An aspartate, set in a loop between a serine and a glycine, stands out on a site made largely of threonines and other small residues. The site belongs to a bacterial DUF4397 domain-containing protein, and the binder is an antibody Fv. All structures and outcomes here come from computer prediction, with nothing measured.

Target sequence: MPTSLPIDSQGNAIPALRPRPDHAFEVTIDSTSTRTATAFAADTQVISLYATADAKIALGDSTVTATTGDHFIPAGQYLYFAIGNKMRTRASHLAVIATSDGGTLHISELD

Starting binder: VH: EVQLQQSGAELVKPGASVKLSCTASGFKYPDLYAHWVKQRPEQGLEWIGRIFSETGNTKYDPKFQGKATITADTSSNAAYLQLSSLTSEDTAVYFCARIEGIDDYWGQGTLVTVSS VL: DIVLTQSPASLAVSLGQRATISCRASESVTLSNTILMHWYQQKPGQPPKLLIYRNDQLQSGIPTRFSGSGSRTDFTLTINPVEADDVATYYCQQSKNLTWAFGGGTKLEIK

Here is the predicted structure of the unmutated complex.
């Protein structure tokens, strides 16, 4: 894969996100809510998710918990979510809860 | 107030079947899953299995495969445990447990007595 | 299937002393850096009551004289100091992969 951003017909860079080095995490998908241990880096605005089992997630602060009313994510797919920036309410943590089986939620911060 | 209400005590004959119920009330969100646990008189806790209420997905401890069947009815917010081919070894208290967030909730238990 | 072996089966402790209960798992109860081992108290005629979740996390409303520790396959519940209200049976429980197993139980009595 090229290391430089592709360009459109106007010469403008097409934004592409890349995983930040040393910013990969695992969170257990369990019957009780689990959460990222530390805050996402202050300059991270987008994360990627990959779950090994179906789950529900919630974004929030260091106290966030996931419930059955939170956002569904399917196993086996890369998903990309904004977590906000300093101009908007920003999530620092992610919580996850199982919907059928246990597993692992893989999270990467992107830039 | 959050509660799990289990069905009443059962006195049944060997070889019969019984179906126990566990109804949830006061939960803010739909349950993720419900568990069933067996406890024979003066004995320890044995996990039977669990169900994810919305999909009906189940898993069982191998020793209860063929003995126990767990189902759920989301419209009544209830989970059920059916026990088949009852023997004296099935005489026990049966608990249901449900999970919400980091909290677990337990029913009061249902006594099943298998007697000829 | 994960087998949990509790010891001792029964324990008599004087008021104000320390009680130590052990639980050994037949294989790791860790998933994605989360230790999925829990401790329950059960008094006669009552359902089990969660004391400690994820090895060392005190459940809300449980006195701080209860604590959990351990790693990999070896886990300990400590009650210090023991009080009269602590007369009960204690169970370890694992929840890895959304399946449960209980230890055989430890009956605590006051000398």
């Amino acid at each position: 894969m090229p290391t430089s951003l592709p360009i459109d017909s106007q010469g403008n860079a097409i934004p592409a996100l890349r995983p930040r080095p040393d910013h990969a995490f695992e969170v257990t998908i369990d019957s009780t809510s689990t959460r990222t241990a530390t805050a996402f880096a202050a300059d991270t605005q987008v994360i990627s998710l990959y779950a090994t089992a179906d789950a529900k997630i919630a974004l929030g602060d260091s106290t966030v918990t996931a419930t059955t009313g939170d956002h569904f994510i399917p196993a086996g797919q890369y998903l990309y979510f904004a977590i906000g920036n300093k101009m908007r309410t920003r999530a620092s943590h992610l919580a996850v809860i199982a919907t059928s089986d246990g597993g692992t939620l893989h999270i990467s911060e992107l830039d | 107030e959050v509660q799990l209400q289990q069905s009443g005590a059962e006195l049944v004959k060997p070889g019969a079947s019984v179906k126990l119920s566990c109804t949830a009330s006061g939960f803010k969100y739909p349950d993720l899953y419900a568990h069933w646990v067996k406890q024979r008189p003066e004995q320890g806790l044995e996990w039977i299995g669990r169900i994810f209420s919305e999909t009906g997905n189940t898993k069982y401890d191998p020793k209860f495969q063929g003995k126990a069947t767990i189902t759920a009815d989301t419209s009544s917010n209830a989970a059920y445990l059916q026990l088949s081919s009852l023997t004296s070894e099935d005489t026990a208290v049966y608990f249901c447990a449900r999970i919400e967030g980091i909290d677990d909730y337990w029913g009061q238990g249902t006594l099943v007595t298998v007697s000829s | 299937d994960i087998v949990l072996t509790q010891s001792p089966a029964s324990l008599a402790v004087s008021l104000g002393q320390r009680a130590t209960i052990s639980c050994r798992a037949s294989e790791s109860v860790t998933l994605s850096n989360t230790i999925l081992m829990h401790w329950y108290q059960q008094k006669p005629g009552q359902p089990p009551k969660l004391l400690i979740y994820r090895n060392d996390q005190l459940q809300s409303g449980i006195p701080t004289r209860f604590s959990g520790s351990g790693s990999r396959t070896d886990f300990t519940l400590t009650i210090n100091p023991v009080e009269a209200d602590d007369v009960a049976t204690y169970y370890c429980q694992q929840s890895k992969n959304l399946t449960w197993a209980f230890g055989g139980g430890t009956k605590l009595e006051i000398k």

HC and LC mark the binder's heavy and light chains, each numbered sequentially rather than by an antibody scheme. The aspartate is target D101, which starts out in salt bridges with HC R50 and K59. Each mutant is built on and compared with the template, the best design so far.

## Mutant 1

HC Y29F edits a tyrosine resting on target T67 and G69. LC L98R replaces a leucine lying against target D30, S31, A98, D101 and G102.

Swap in these edits and the Fv ends up a far weaker predicted binder. No reliable pose emerges. Arginine might seem suited to the nearby aspartates but may not fit the leucine's space, and the lost tyrosine hydroxyl could also matter.

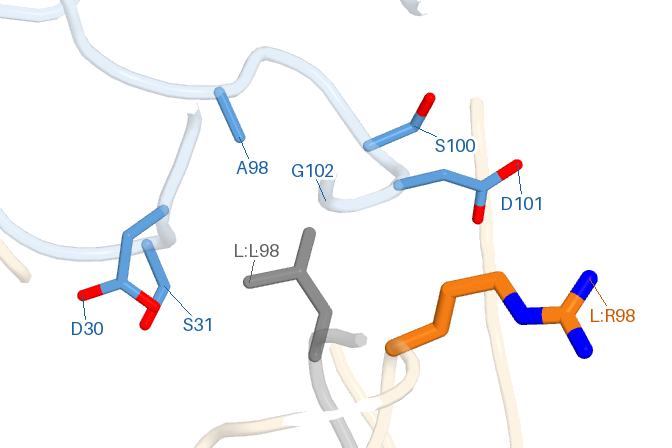
LC L98R beside target D30, S31 and D101, with the old side chain gray, the new one orange and target residues blue. These views use one predicted model apiece and draw its polar contacts as dashes; the description keeps to bonds found in a majority of the models.

## Mutant 2

The edits are HC P30R and LC L31R, S32H and L98K. HC P30 has no steady contact, LC L31 and S32 hydrogen-bond to target T28 through their backbones, and LC L98 lies between the target's aspartate-bearing loops.

With these in place, predicted binding falls sharply, and the model cannot place the Fv with confidence. So much added length and positive charge may crowd these small target residues.

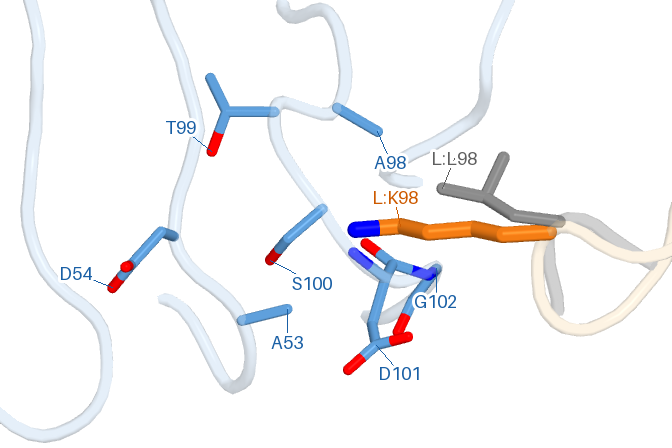
LC L98K, laid onto the template's pose, near target A98, S100 and D101.

## Mutant 3

LC S32K and T34S change residues that pack against and hydrogen-bond to target T28. LC S32 also bonds to target T104.

Predicted affinity shows a steep decline from the template, with no dependable pose. Lysine probably cannot reproduce serine's short-range bond, while serine lacks the methyl group that threonine offers for packing.

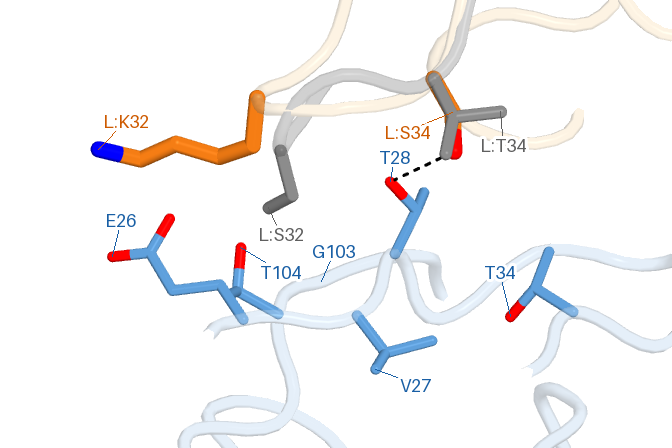
LC S32K and T34S with target E26, T28 and T104.

## Mutant 4

HC L32W enlarges a residue touching target T68. LC R54T removes an arginine that hydrogen-bonds to target T32 and the S33 backbone and rests on T34.

Following these edits, the Fv is expected to bind much more weakly. Its placement is uncertain. Threonine is likely too short to replace the arginine's bonds, though the tryptophan's bulk could contribute.

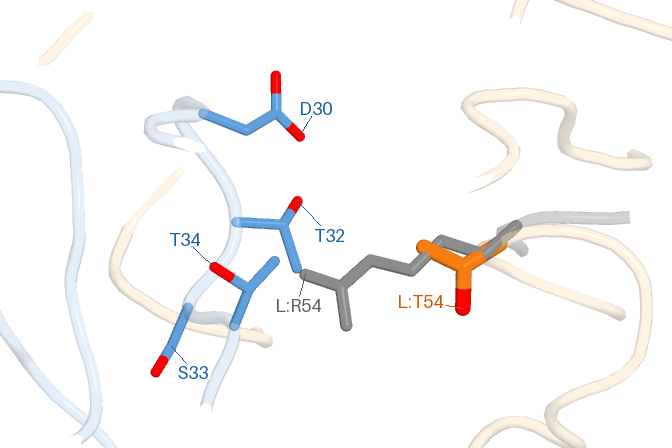
LC R54T with target D30, T32, S33 and T34.

## Mutant 5

LC L31Q replaces the leucine covering target T28 and G103, and LC N97L changes a residue that only grazes target G102.

When these are introduced, the modelled complex is weaker and has no trustworthy pose. Glutamine may cover that patch less well than leucine, but the edits cannot be separated.

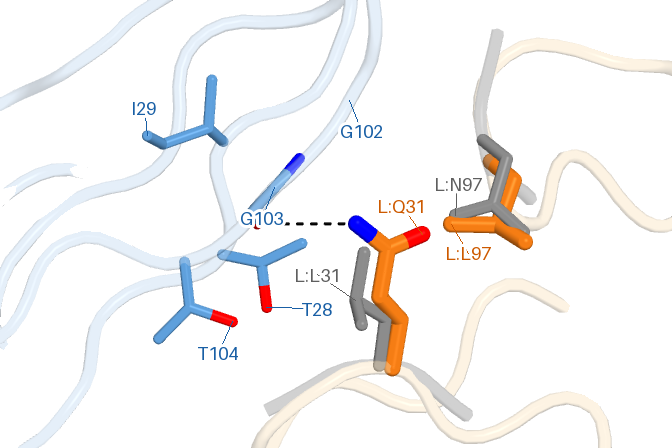
LC L31Q and N97L with target T28, G102 and G103.

## Mutant 6

The edits are HC Y29I, L32T, I99H and G101P. HC Y29 and L32 rest on the target's T67–G69 stretch, while HC I99 and G101 brush target S31 and T32.

Our model suggests that this set enhances recognition of the target, and it becomes the template. HC I29 and T32 make no steady contact, and HC H99 and P101 touch only lightly. Elsewhere, HC Y33 takes over from R50 in bonding to the target S100 backbone, LC N33 replaces S32 in a backbone bond to target T28, and HC E54 loses its salt bridge to target K56. These exchanges do not clearly explain the gain.

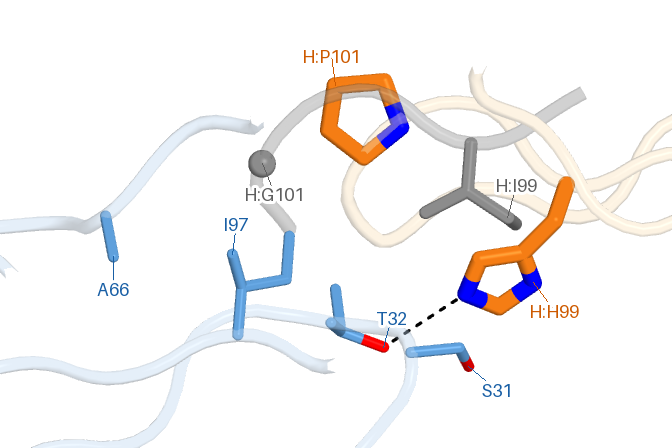
HC I99H and G101P with target S31, T32 and A66.

## Mutant 7

HC Y33A, HC F52I and LC L31I alter residues lying against target S31, T99 and T28, respectively.

Make these swaps and predicted binding ends up much weaker, without a credible pose. Losing both aromatic rings may leave gaps, and isoleucine's branch near the backbone may disturb the LC loop.

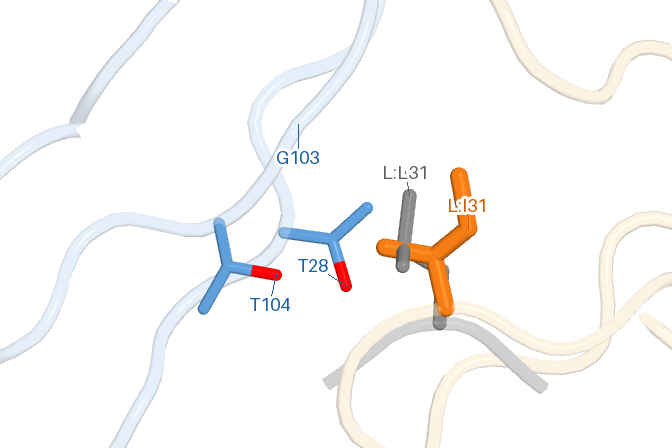
LC L31I with target T28, G103 and T104.

## Mutant 8

The edits are HC Y33W, N57Y and I102T, plus LC S32D. HC Y33 contacts target S31 and S100, HC N57 skims S100 and D101, and HC I102 rests on target T32. LC S32 lies along target E26–T28 and bonds to T104.

With these in place, computed binding falls. HC W33 spreads across target A98–S100 and HC Y57 bonds to target D101, but HC T102 has no steady contact. LC D32 keeps the T104 bond while bringing negative charge close to target E26, and LC N33 loses its bonds to target T28. Repulsion and lost bonds plausibly outweigh the added packing.

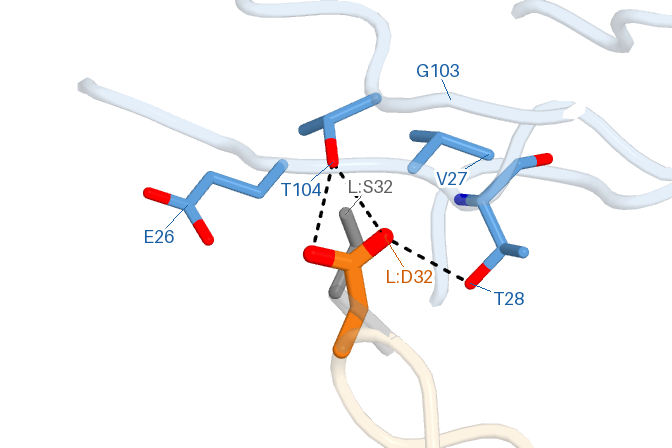
LC S32D with target E26, T28 and T104.

## Mutant 9

HC R50E reverses a charge paired with target D101. HC H99E and LC L36N change light contacts with target S31 and T32, and T28 and D30, respectively.

The affinity prediction is a large decline, and no pose is convincing. A glutamate facing target D101 would turn attraction into repulsion, the likeliest explanation.

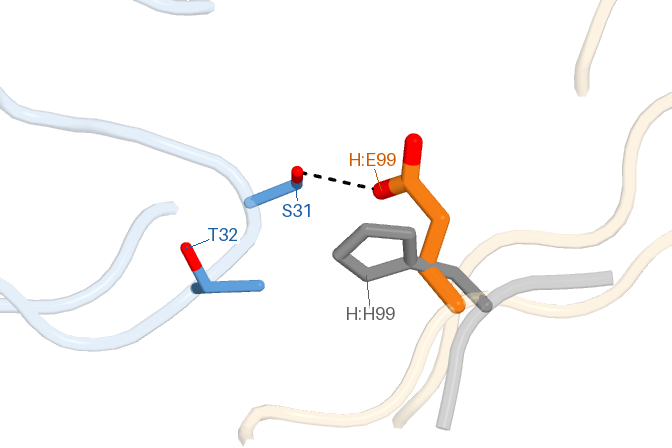
HC H99E with target S31 and T32.

## Mutant 10

HC T55D edits a residue with no steady contact, and HC P101A one that just brushes target T32.

Following these edits, the Fv is predicted to bind far more weakly, with no secure placement. The sparse original contacts do not explain this.

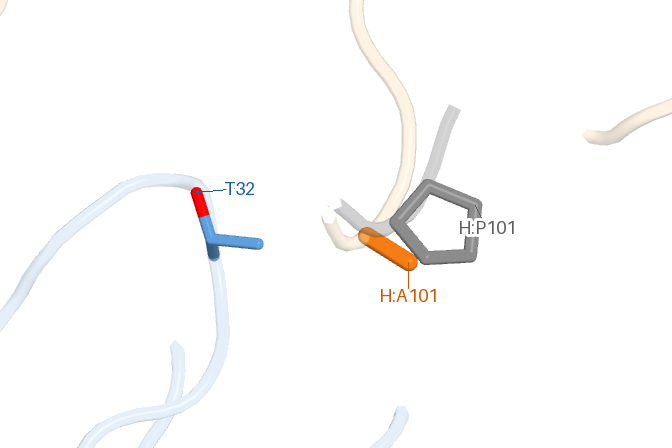
HC P101A, laid onto the template's pose, with target T32.

## Mutant 11

HC T55D returns, now with HC Y33L and P101Y. HC Y33 rests on target S31 and bonds to the S100 backbone; the other two positions have little or no contact.

When these are introduced, the predicted complex is tighter, making this the template. HC L33 only grazes target S31, but HC D55 hydrogen-bonds to target S100 and the HC Y101 backbone to target T32. HC F52 gains packing on target A98 and S100, and HC N57 bonds to the S100 backbone. The smaller leucine may let CDR-H2 settle against this loop. Evidently D55, shared with mutant 10, is acceptable in some settings.

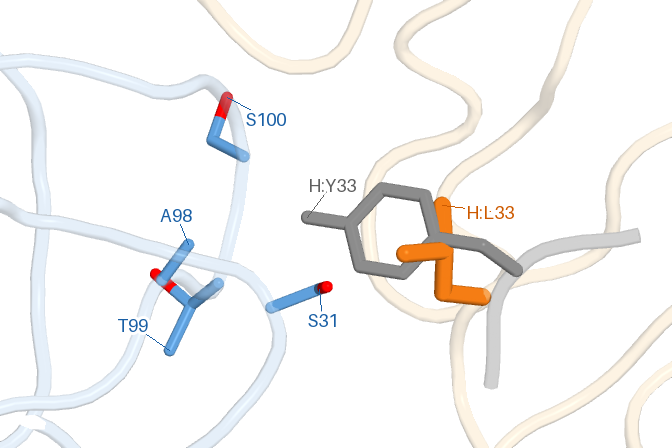
HC Y33L with target S31, A98, T99 and S100.

## Mutant 12

HC D31P changes a residue without steady contact. HC Y101A trims one whose backbone bonds to target T32.

Our model suggests that the pair improves recognition, and it is carried forward as the template. HC P31 stays off the target, while HC A101 makes a backbone-to-backbone bond with target S33. HC T32 reaches target T68, HC F52 reaches target D101, and HC E54 regains target K56, although LC S32 and N33 lose some contacts. Proline may steady CDR-H1. Both D55 and A101 from mutant 10 are now present, so their effect appears to depend on the surrounding sequence.

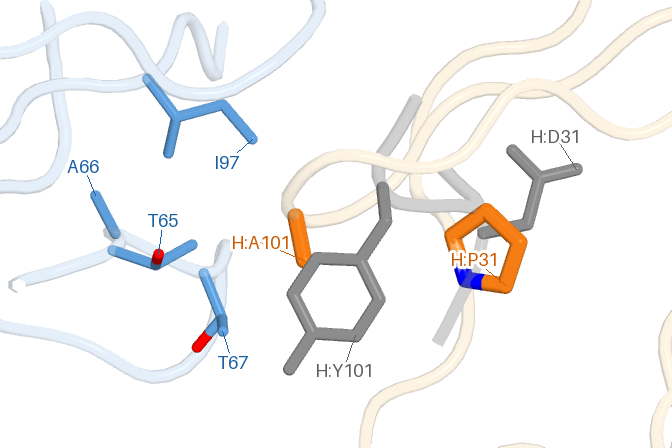
HC Y101A and D31P with target T65, A66, T67 and I97.

## Mutant 13

LC T34N replaces a threonine that bonds to and packs against target T28. LC L98F replaces the leucine touching target S31, D101 and G102.

Swap these in and the Fv ends up a much weaker binder in the model, lacking a reliable pose. The ring may be too large for the leucine's niche, or asparagine may miss threonine's geometry.

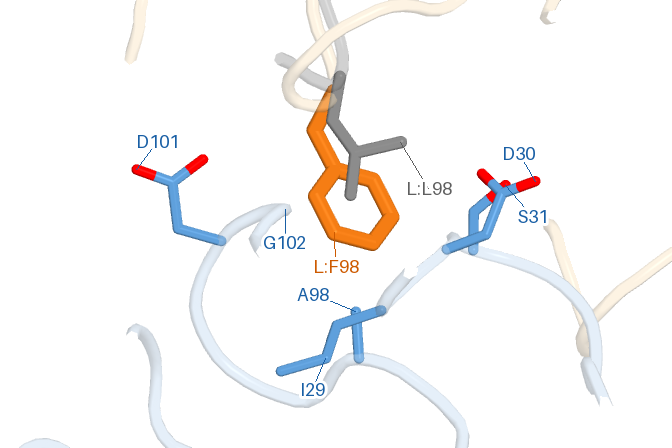
LC L98F, laid onto the template's pose, with target S31, D101 and G102.

## Mutant 14

The edits are HC F52M, A101G and I102V. HC F52 covers target A98–D101, HC A101 bonds to target S33, and HC I102 lightly touches target T32, S33 and T65.

With these in place, predicted binding drops steeply. HC G101 keeps the backbone bond and HC V102 packs on target T65. However, HC M52 covers only target T99 and S100, and HC N57 loses its hold on S100. A flat ring probably supports this loop better than a flexible chain.

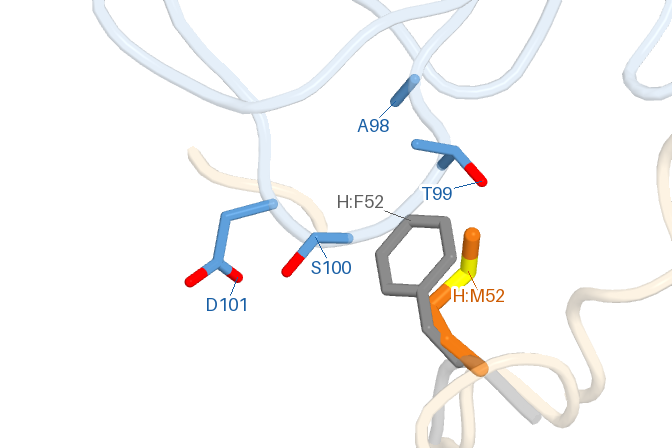
HC F52M with target A98, T99, S100 and D101.

## Mutant 15

HC R50T, E54Y and E100Y remove charged side chains. HC R50 pairs with target D101, HC E54 pairs with target K56 and bonds to T99, and HC E100 bonds to target T68 and packs on T67 and T68.

Computed affinity shows a large decline from the template. HC T50 has no steady contact, HC Y54 and Y100 merely rest on target T99 and T67, and HC D55 loses its bond to target S100. Packing apparently cannot replace the lost salt bridges and hydrogen bonds.

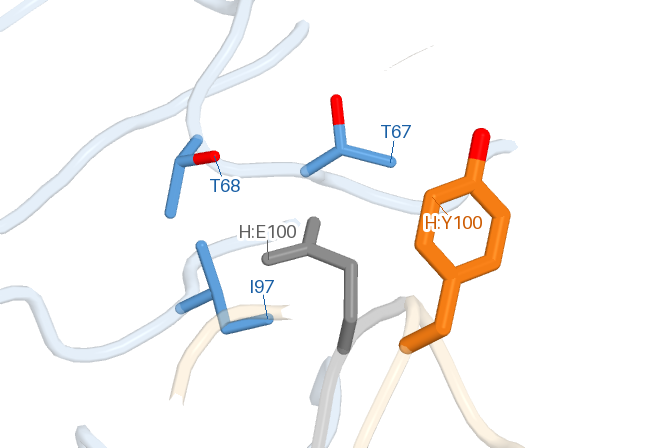
HC E100Y with target T67, T68 and I97.

## Mutant 16

The edits are HC I29R and D55N with LC L36E and L98F. HC I29 now touches target T67, HC D55 bonds to target S100, LC L36 grazes target T28 and D30, and LC L98 contacts target S31, D101 and G102.

Following these edits, binding is expected to be far weaker, and the pose is unresolved. LC E36 could repel target D30, and LC F98 may again be too bulky.

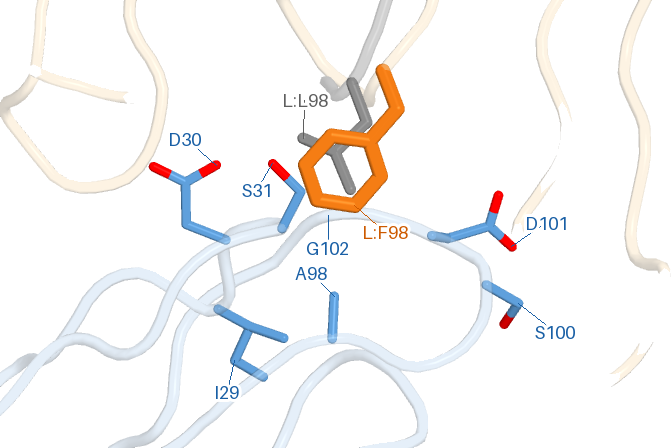
LC L98F with target D30, S31, D101 and G102.

## Mutant 17

HC K59E reverses a charge paired with target D101. HC A101G changes the residue bonded to target S33, and LC S95P one that skims target D30.

When these are introduced, the modelled complex is weaker. HC G101 again keeps its backbone bond, but HC E59 and LC P95 make no steady contact, and some packing on target S100, G103 and T28 disappears. The lost salt bridge is a likely contributor.

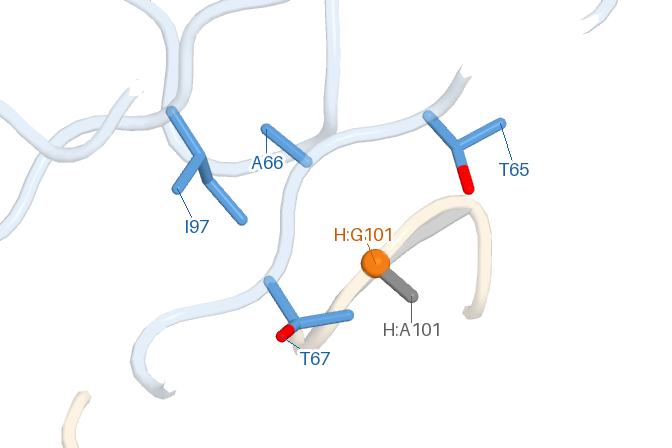
HC A101G with target T65, A66, T67 and I97.

## What the target wants

The best design is mutant 12, predicted to bind far better than the start, with a confidently modelled interface. It carries HC Y29I, D31P, L32T, Y33L, T55D, I99H and G101A, and an unchanged LC.

Final sequence: VH: EVQLQQSGAELVKPGASVKLSCTASGFKIPPTLAHWVKQRPEQGLEWIGRIFSEDGNTKYDPKFQGKATITADTSSNAAYLQLSSLTSEDTAVYFCARHEAIDDYWGQGTLVTVSS VL: DIVLTQSPASLAVSLGQRATISCRASESVTLSNTILMHWYQQKPGQPPKLLIYRNDQLQSGIPTRFSGSGSRTDFTLTINPVEADDVATYYCQQSKNLTWAFGGGTKLEIK

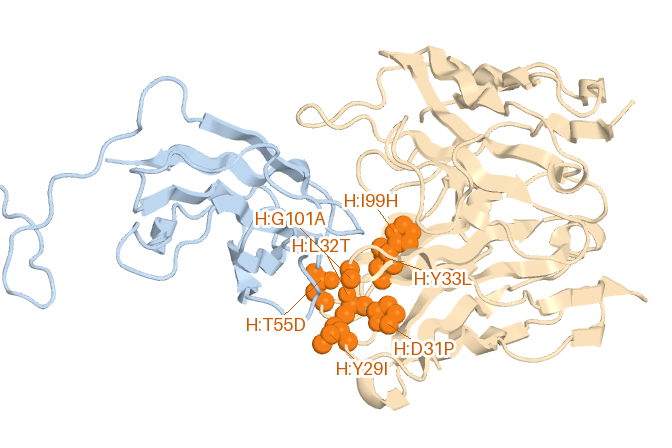
The whole final complex, with the target pale blue, the binder pale orange and side chains that differ from the start as orange spheres.

Every mutant combines edits, so preferences at single positions remain inferences. Around the target's A98–G102 loop, the predictions favor positive HC R50 and K59 facing D101, a flat aromatic at HC 52, and short hydrogen-bonding side chains, HC D55 and N57, beside S100. They favor glutamates at HC 54 for target K56 and T99, and at HC 100 for target T68.

Along target D30–S33, they favor the long reach of LC R54, HC H99 bonding to S31, and leucine at LC 98. HC 101 bonds through its backbone, and alanine suffices in the final setting. Target T28 and T104 suit leucine at LC 31 and small hydroxyl-bearing residues at LC 32 and 34.

The predictions argue against acids facing target D101 or E26, large or charged replacements for LC L98, and trading the salt bridges for extra packing.